Reading a greasy, arginine-rich surface: a binder design walkthrough

How can a small protein grip a surface where greasy patches sit among many positive charges? That is the problem posed by isopentenyl-diphosphate delta-isomerase, an enzyme that interconverts two building blocks of isoprenoid synthesis. The site combines alanines, a proline and aromatic rings with a crowd of arginines and an occasional acid. A side chain that suits one spot may be wasted a few ångströms away. Every structure and every outcome here is a computer model's opinion of the interface, not a laboratory measurement.

Target sequence: MTSSVEWLTLVDAHDRPVGVAEKLSVHRDGRLHRAFSVVVVDAQGRWLLQRRAADKYHAGGLWSNTCCGHPRPHEATPVAARRRLGEEMGLTLVLVPAFRFRYRARLNNGLVEHEWDHVFVAFADDAPRPDPREVSDWCWVDPSALDRAVRSDGAAFTPWFRILLAPLRAWLAARRPS

Starting binder sequence: MDKKLYDKYYEKYKNLDDESAKKVFKKLNKIIAERLEKLNGIKFDENFELPPPGFTYQEQVAIKLMIIRQLDKELEE

Predicted starting complex, target first:
């Protein structure tokens, strides 16, 4: 009936796997683990954002990138990112690895995110079909409007999204379009 | 706008040799981490890397300078 235990991949400072641990304990104790973030960019350069469902126990109710999550033990990170994009947003897309970063942030419910976050981009115009248990809203947003929104109301956005915004804009500017 | 800024920085640093470019972008990582910590109250370690495929060290310098400029604009507000 309930699949209640989620195991995360623990990593060291160099992003090398060193073990596994249960998701709640990882976030309670602030243990360094692997995660991913996906951003879908349309042909006009707009980013697909989601609003996290209010009852999610980390960062519920906040706006964030298209999709994020954690690879399962022994699951390759790009495979996990594609799987969760399908589960959360109903999208099956080709993912391009962009960059990764490490951060530590206290969340609004007393939990801690301490992650090596692997960032992926997909280029598509497809409308999402989100799972309403996980996603309460979505929109396409021009990244220049995002800069203003985060500056004026940063508390409405997840910490990892606030971190990845400038690096992702720079990555997109540097890549060669085909 | 973003593409123009990238091109400006790339033009300035494209002729650095690889060893010089490596030293520069490692220093820029430290600056990025400092800016993000100040802006967000979040510790951002020195292992911030952009993906290697398709980017030379000189391109990575330009990318990191762009990030710093954007973060400095945010801190001015």
């Amino acid at each position: 009936m309930t699949s209640s235990v989620e195991w995360l991949t623990l990593v060291d400072a160099h992003d090398r796997p060193v073990g596994v641990a249960e998701k709640l304990s990882v976030h309670r104790d602030g243990r360094l683990h692997r995660a991913f973030s996906v951003v879908v960019v349309d042909a006009q350069g707009r980013w697909l954002l989601q609003r996290r469902a209010a009852d999610k126990y980390h960062a519920g109710g906040l706006w964030s990138n298209t999709c994020c999550g954690h690879p399962r033990p022994h699951e390759a990170t790009p495979v996990a990112a594609r799987r969760r994009l399908g589960e959360e947003m109903g999208l099956t897309l080709v993912l391009v690895p962009a960059f990764r970063f490490r951060y530590r942030a206290r969340l609004n419910n007393g939990l801690v995110e301490h992650e090596w976050d692997h960032v992926f981009v997909a280029f598509a115009d497809d409308a999402p079909r989100p799972d309403p248990r996980e996603v309460s809203d979505w929109c396409w947003v021009d990244p220049s409007a995002l800069d203003r929104a985060v500056r004026s109301d940063g508390a409405a956005f997840t910490p990892w999204f606030r971190i990845l915004l400038a690096p992702l804009r720079a990555w997109l500017a540097a890549r060669r379009p085909s | 706008m973003d593409k123009k800024l990238y091109d400006k920085y790339y033009e300035k640093y494209k002729n650095l040799d690889d060893e010089s470019a490596k030293k520069v972008f490692k220093k820029l990582n430290k600056i990025i981490a400092e800016r993000l910590e100040k802006l967000n109250g979040i510790k951002f370690d020195e292992n911030f890397e952009l993906p290697p495929p398709g980017f030379t060290y000189q391109e990575q310098v330009a990318i990191k300078l762009m990030i710093i400029r954007q973060l400095d604009k945010e801190l001015e507000e």

The binder is a 77-residue minibinder with three helices. Its helix 1 and helix 3 lie near the target's helical stretch from Ala166 to Ala174, while the loop from Ile42 to Phe55 runs beside target strand residues such as Phe99 and Arg102. In each round, replacements are made in the best design so far, the baseline, and are kept only if the prediction improves.

What happens if helix 1 of the binder receives two large aromatic rings, Lys3 to Trp and Tyr6 to Trp? In the baseline, Lys3 only grazes target Ala173, while Tyr6 rests against Ala173 and Ala174. Predicted binding is far weaker, and the baseline stands. The model no longer places the binder reliably, so there are no new contacts to interpret. Two added bulky rings may be hard to fit beside small alanines, but the round cannot say which replacement matters more.

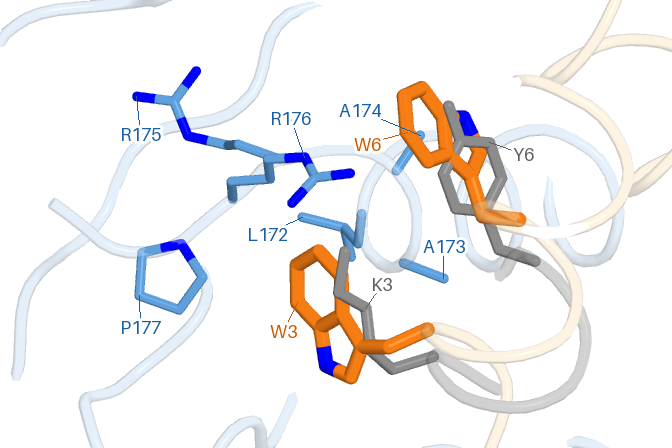
Close-up of Lys3 to Trp and Tyr6 to Trp, with the old side chains in gray, the new ones in orange, and target residues including Ala173, Ala174 and Arg176 in blue. Here and below, any dashes link polar atoms that lie close in one sampled model; the discussion ignores those that don't recur across predictions.

Can the binder do with less aromatic surface in its loop? This round pairs Lys3 to Met with Phe48 to Leu. Lys3 has only its slight touch on Ala173; Phe48 lies against target Phe101 and Pro167. The predicted loss is large, and the baseline is unchanged. Again no dependable placement emerges. Losing the aromatic ring that faces Phe101 is a plausible cause, though the change at Lys3 came along with it.

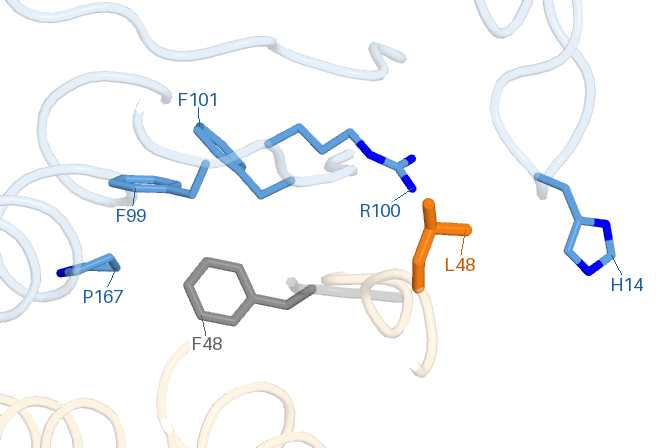
Close-up of Phe48 to Leu, the variant laid onto the earlier design's pose, with target residues Phe99, Arg100, Phe101 and Pro167.

Would a larger, partly polar side chain serve in the middle of helix 3? Ile67 to Tyr tests this alone. The isoleucine nestles against target Ala166, Pro167 and Ala170. Predicted affinity is much lower, and the isoleucine stays. The binder loses its reliable placement here too. Since this is the only replacement, the position itself appears sensitive, probably because the tyrosine is too bulky for it.

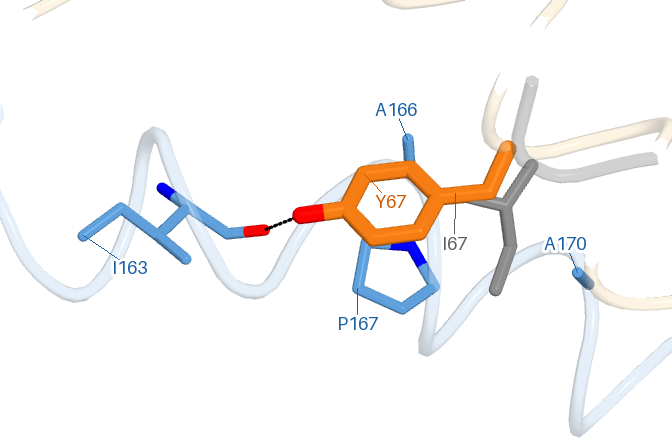
Close-up of Ile67 to Tyr, with target residues Ile163, Ala166, Pro167 and Ala170.

How much does the exact shape of the loop's greasy side chains matter? Consider Ile42 to Met together with Phe44 to Leu. Ile42 touches target Tyr103, Ala105, Pro159 and Ile163; Phe44 touches Phe101 and Ile163. The prediction hardly moves, so neither replacement is carried forward. Met42 keeps Ala105, Pro159 and Ile163, while Leu44 now meets Tyr103, and binder Pro51 lets go of Ala98. Both positions remain apolar, which may be why the pair is tolerated.

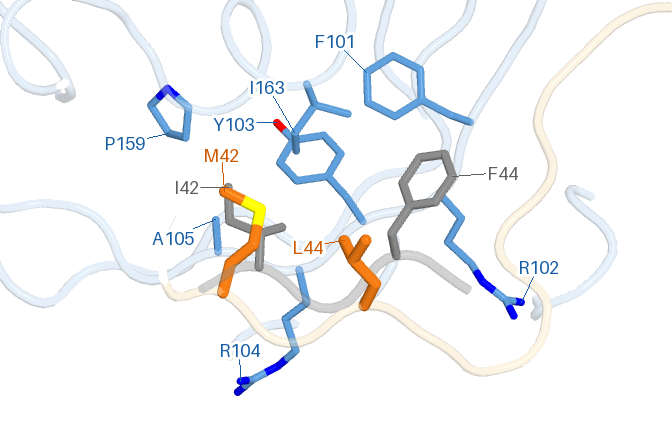
Close-up of Ile42 to Met and Phe44 to Leu, with target residues including Phe101, Tyr103, Ala105, Pro159 and Ile163.

Is a hydrogen bond worth more than a greasy contact on helix 3? Gln70 to Ile puts the matter directly: the glutamine hydrogen-bonds to target Asp147 and also lies on Ala166. The predicted gain is large, and Ile70 joins the baseline. It keeps Ala166 and adds contact with Arg169. Elsewhere, Leu50 reaches Pro167 and Glu74 reaches Arg151, while Pro51 loses Ala98 and Phe99. An apolar side chain probably suits the alanine better than a polar one, by enough to outweigh the lost hydrogen bond.

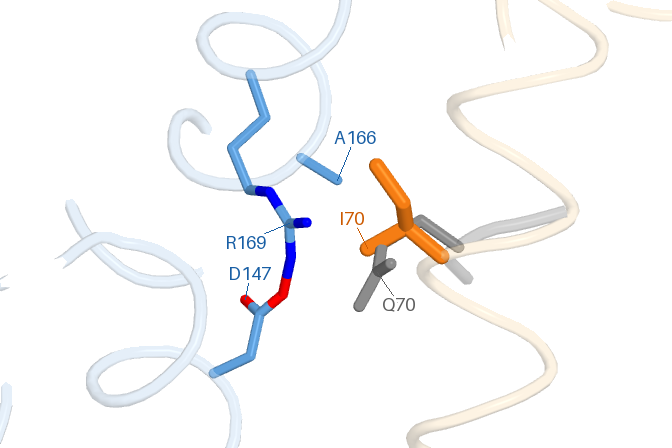
Close-up of Gln70 to Ile, with target residues Asp147, Ala166 and Arg169.

Does it matter which positive side chain sits at the start of the loop strand? In Lys43 to Arg, the old residue is only loosely near target Arg104. Predicted binding is essentially level, and Lys43 remains. Arg43 is just as loosely placed, and the one other change is that Glu74 now leans on Asp147. The charge is the same and little contact is at stake, which fits the flat result.

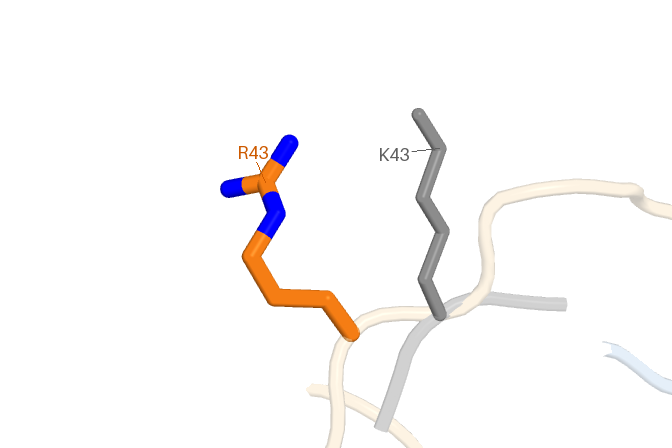
Close-up of Lys43 to Arg, with the old binder laid onto the new pose and no target residue close enough to be drawn.

With so many arginines nearby, could an acid replace an aromatic ring? Phe55 to Glu tries it at a loop position where the phenylalanine covers target Trp171 and Ala174. The predicted effect is negative, and Phe55 is retained. Glu55 merely brushes Trp171. Some contacts appear elsewhere, including Glu49 on Trp116 and Leu50 on Phe101, but Phe48 loses Phe101 and Glu74 loses Arg151. A charged side chain is likely a poor substitute for a ring against tryptophan and alanine.

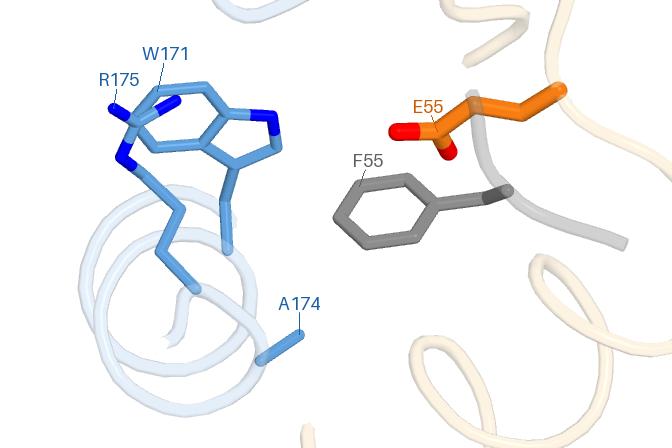
Close-up of Phe55 to Glu, with target residues Trp171, Ala174 and Arg175.

What should stand near an acid on the target? Glu74, on helix 3, places its negative charge close to target Asp147 while also touching Arg151. The replacement is Glu74 to Tyr. Predicted affinity is higher, and Tyr74 enters the baseline. The new side chain lies on Asp147, Val150 and Leu165 and hydrogen-bonds to Arg169. Relief from the like charge, plus an aromatic surface for the greasy neighbors, probably explains the gain.

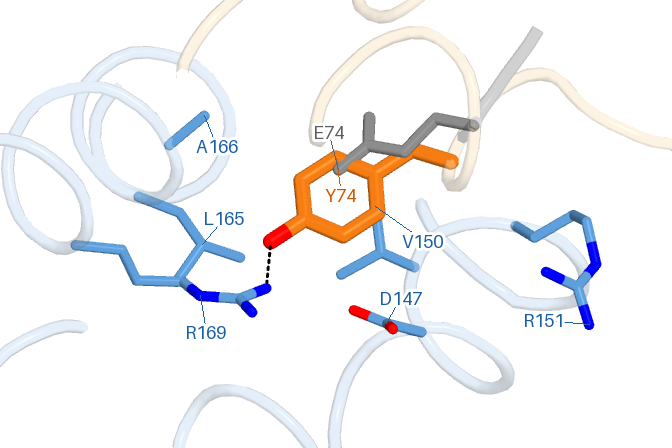
Close-up of Glu74 to Tyr, with target residues including Asp147, Val150, Leu165 and Arg169.

Is the proline at 51 needed? Pro51 to Ser swaps a rigid residue for a small polar one, at a point where the proline has only slight contact with target Phe99. Predicted binding is about the same, and Pro51 stays. Ser51 forms a backbone-to-backbone hydrogen bond with Arg100, and Glu49 gains a backbone pairing and a salt bridge with Arg102. Against that, Asp45 gives up its own salt bridge with Arg102, and Tyr74 slips off Val150. These shifts may simply offset one another.

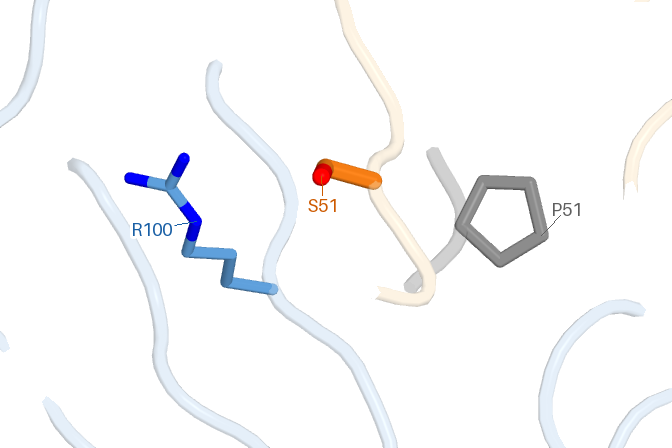
Close-up of Pro51 to Ser, with the old binder laid onto the new pose and target residue Arg100.

Can the loop and helix 3 be adjusted together? Glu49 to Tyr changes a residue that now has little hold on target Arg100; Ile67 to Val trims the side chain lying on Ala166, Pro167 and Ala170. The predicted effect is positive, and both replacements are carried forward. Tyr49 settles on Phe99 and Pro167, while Val67 keeps Ala166 and Pro167 but drops Ala170. Phe48 and Leu50 also gain backbone pairings with Arg102 and Arg100, and Leu50 touches Trp116. Tyrosine's new aromatic contact is a likely contributor, but the round does not separate the two changes.

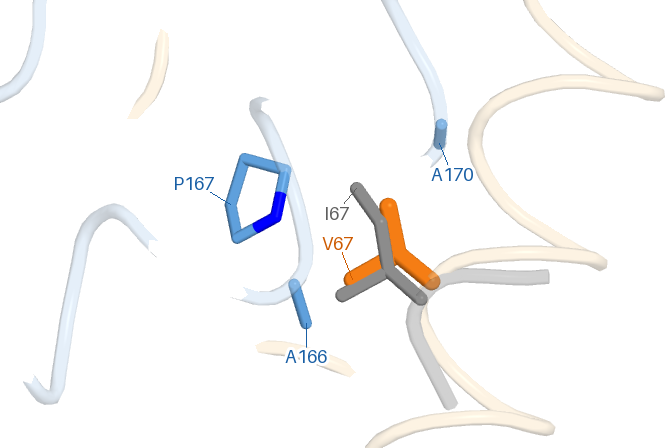
Close-up of Ile67 to Val, with target residues Ala166, Pro167 and Ala170.

Does more ring surface in the loop keep paying? Here Pro52 to Phe is joined by Asn40 to His on helix 2. Pro52 touches target Phe99 and Trp171; Asn40 hydrogen-bonds to Arg162. The model sees no real difference, and the baseline holds. Phe52 adds Pro167 to its contacts, and the side chain of His40 bonds to the backbone of Arg162 and lies against that residue. Meanwhile Tyr6 loses Ala173, Leu39 loses Val150 and Asp45 loses its salt bridge with Arg102. Local gains may be cancelled by these losses.

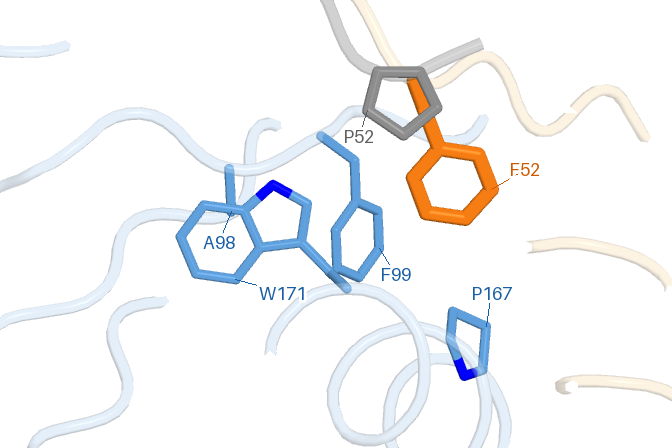
Close-up of Pro52 to Phe, with target residues Ala98, Phe99, Pro167 and Trp171.

What does a tyrosine do at position 3 when it arrives alone? Lys3 to Tyr replaces a lysine with only a faint touch on target Ala173. Predicted affinity stays level, and Lys3 is kept. Tyr3 does lie on Ala173 and Arg176, and Asp7 forms a salt bridge with Arg176, but Leu39 no longer meets Val150. The contacts do not clearly explain why the additions bring no benefit.

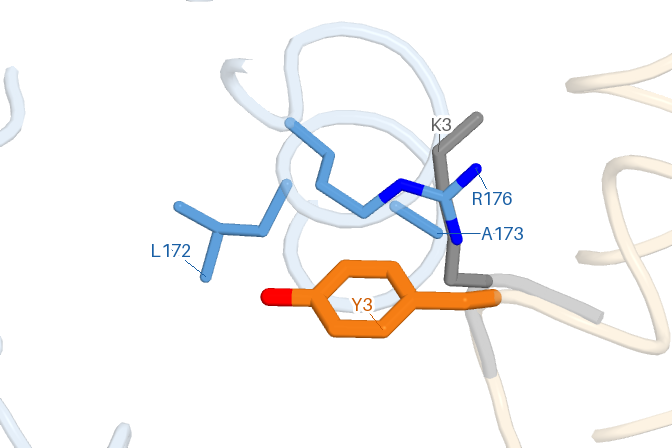
Close-up of Lys3 to Tyr, with target residues Leu172, Ala173 and Arg176.

Might the same tyrosine work better with a slimmer loop? Lys3 to Tyr is now combined with Phe44 to Leu, where the phenylalanine touches target Tyr103 and Ile163. Nothing much changes in the prediction, and neither replacement is adopted. Tyr3 again finds Ala173 and Arg176, with Asp7 bridging to Arg176. Leu44 keeps Tyr103 but not Ile163, which Ile42 now covers along with Pro159. That compensation by another apolar side chain may explain the level result.

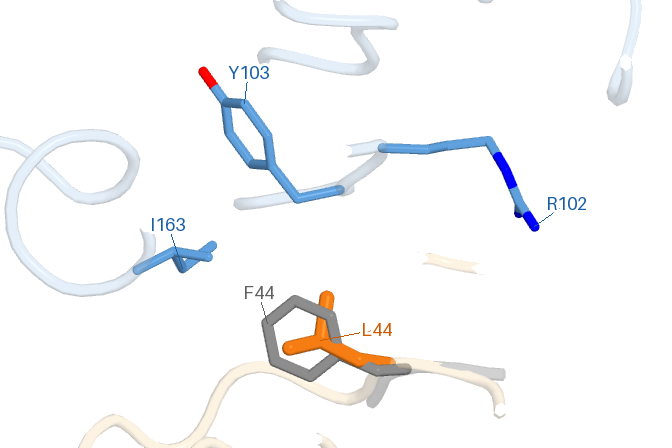
Close-up of Phe44 to Leu, with target residues Arg102, Tyr103 and Ile163.

Would an added negative charge help beside an arginine? Asn47 to Asp offers one where the asparagine only skims target Arg102 and Trp116. Predicted binding is on a par with before, so Asn47 stays. Asp47 does make a salt bridge with Arg102. That arginine already has an acidic partner in the baseline, Asp45, so a second acid may add little.

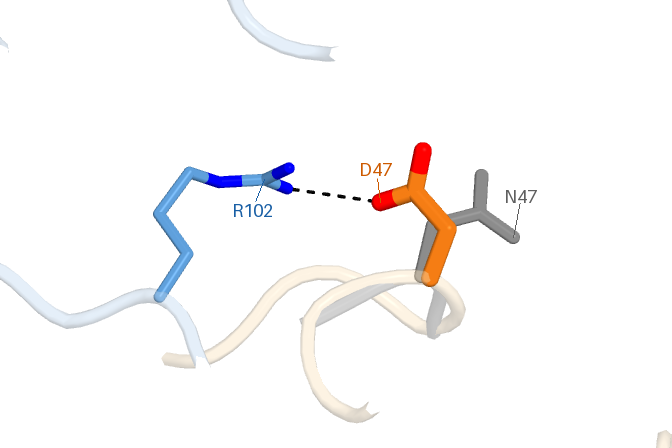
Close-up of Asn47 to Asp, with target residue Arg102.

Can a greasy residue improve the far end of helix 3? Lys73 to Ile alters a residue whose backbone hydrogen-bonds to target Arg151. The predicted change is negligible, and Lys73 remains. Ile73 comes only marginally near Asp147, and the backbone bond is no longer seen. With so little apolar surface in reach, the isoleucine probably has nothing to cover.

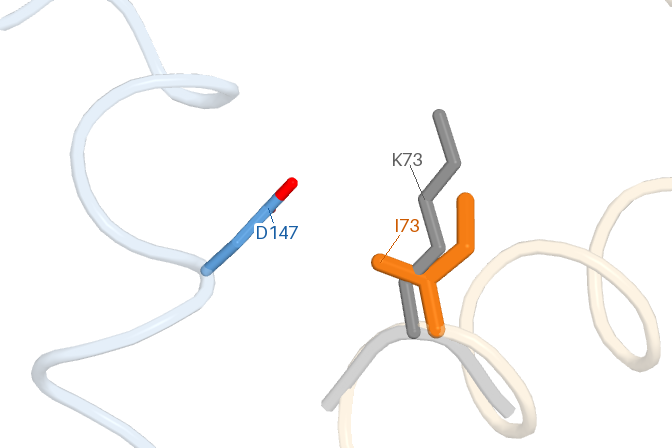
Close-up of Lys73 to Ile, with target residue Asp147.

Is a salt bridge to Asp147 better than an aromatic ring beside it? Tyr74 to Arg is tried along with Phe48 to Tyr. Tyr74 covers target Asp147, Val150 and Leu165; Phe48 pairs through its backbone with Arg102. Predicted binding is weaker, and the baseline keeps both old residues. Arg74 gains the salt bridge and touches Val150 and Arg151, but loses Leu165. Tyr48 preserves the backbone pairing, while Tyr49 leaves Pro167 and Leu39 leaves Val150. Bringing a positive charge near Arg151 may be costly, though the two replacements are not separated.

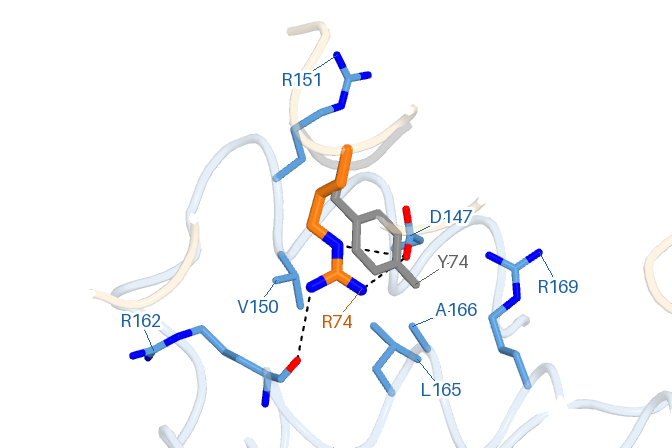
Close-up of Tyr74 to Arg, with target residues including Asp147, Val150, Arg151 and Leu165.

Does the acid near the binder's tail earn its place? In Glu76 to Ser, the glutamate lies at the fringe of target Arg151. The prediction is nearly unmoved, and Glu76 stays. Ser76 holds no lasting contact with the target. A residue at the edge with so little to lose plausibly has little influence.

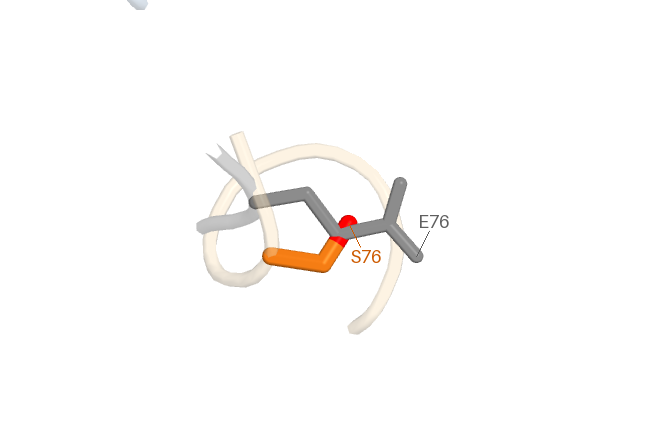
Close-up of Glu76 to Ser, with no target residue close enough to be drawn.

What if helix 2 turns greasier while the loop gains a charge? The replacements are Asn40 to Leu and Phe48 to Lys. Asn40 hydrogen-bonds to target Arg162, and Phe48 has its backbone pairing with Arg102. A predicted loss follows, and neither is retained. Leu40 lies on Arg162 and Ile163 without the hydrogen bond; Lys48 keeps the backbone pairing but rests against Arg102, and Leu39 loses Val150. Placing lysine against arginine sets like charges together, a likely drawback, yet the loss cannot be assigned to either change alone.

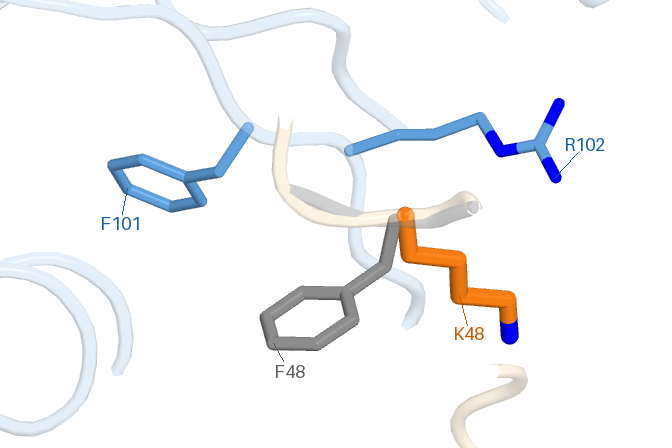
Close-up of Phe48 to Lys, with target residues Phe101 and Arg102.

The best design overall is therefore the baseline carrying Gln70 to Ile, Glu74 to Tyr, Glu49 to Tyr and Ile67 to Val. Its predicted binding is far stronger than the starting design's.

Final binder sequence: MDKKLYDKYYEKYKNLDDESAKKVFKKLNKIIAERLEKLNGIKFDENFYLPPPGFTYQEQVAIKLMVIRILDKYLEE

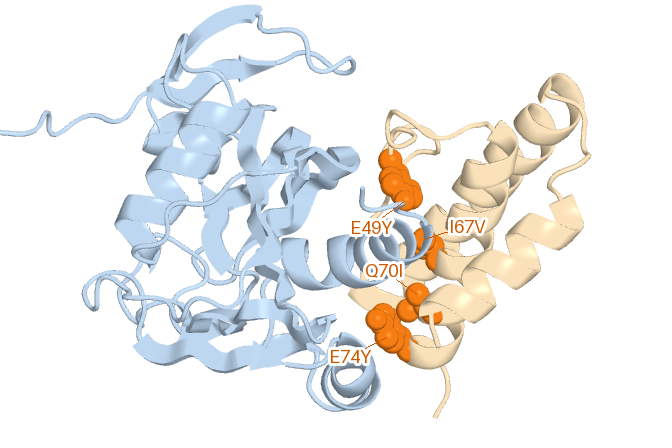
The whole final complex, with the target in pale blue, the binder in pale orange, and the side chains that differ from the start as orange spheres.

What, then, does this target want from a binder? The predictions favor a helix 3 that is apolar where it meets the target's alanines and proline. Position 70 wants a greasy side chain such as isoleucine over Ala166. Position 67 wants a modest one: tyrosine fares very badly there, while valine is accepted within a winning pair. At position 74, tyrosine suits the mixed patch of Asp147, Val150 and Leu165 better than glutamate, and arginine does worse in a paired test.

In the loop, position 55 should keep its aromatic ring against Trp171 and Ala174, not an acid. Tyrosine at 49 looks favorable over Phe99 and Pro167, though its benefit was never isolated. Phenylalanine at 48 seems worth keeping, since each design that replaces it scores lower in the predictions, but always with another change present. Positions 42 and 44 tolerate different apolar side chains.

For the arginines, an acid such as Asp45 gives Arg102 a partner, yet a further acid at 47 brings no predicted gain. Edge positions such as 43, 73 and 76 offer little leverage. What to avoid is a charge where greasy contact is needed, a like charge facing its match, and excess bulk against the small alanines. A new contact is not, by itself, a promise of stronger predicted binding.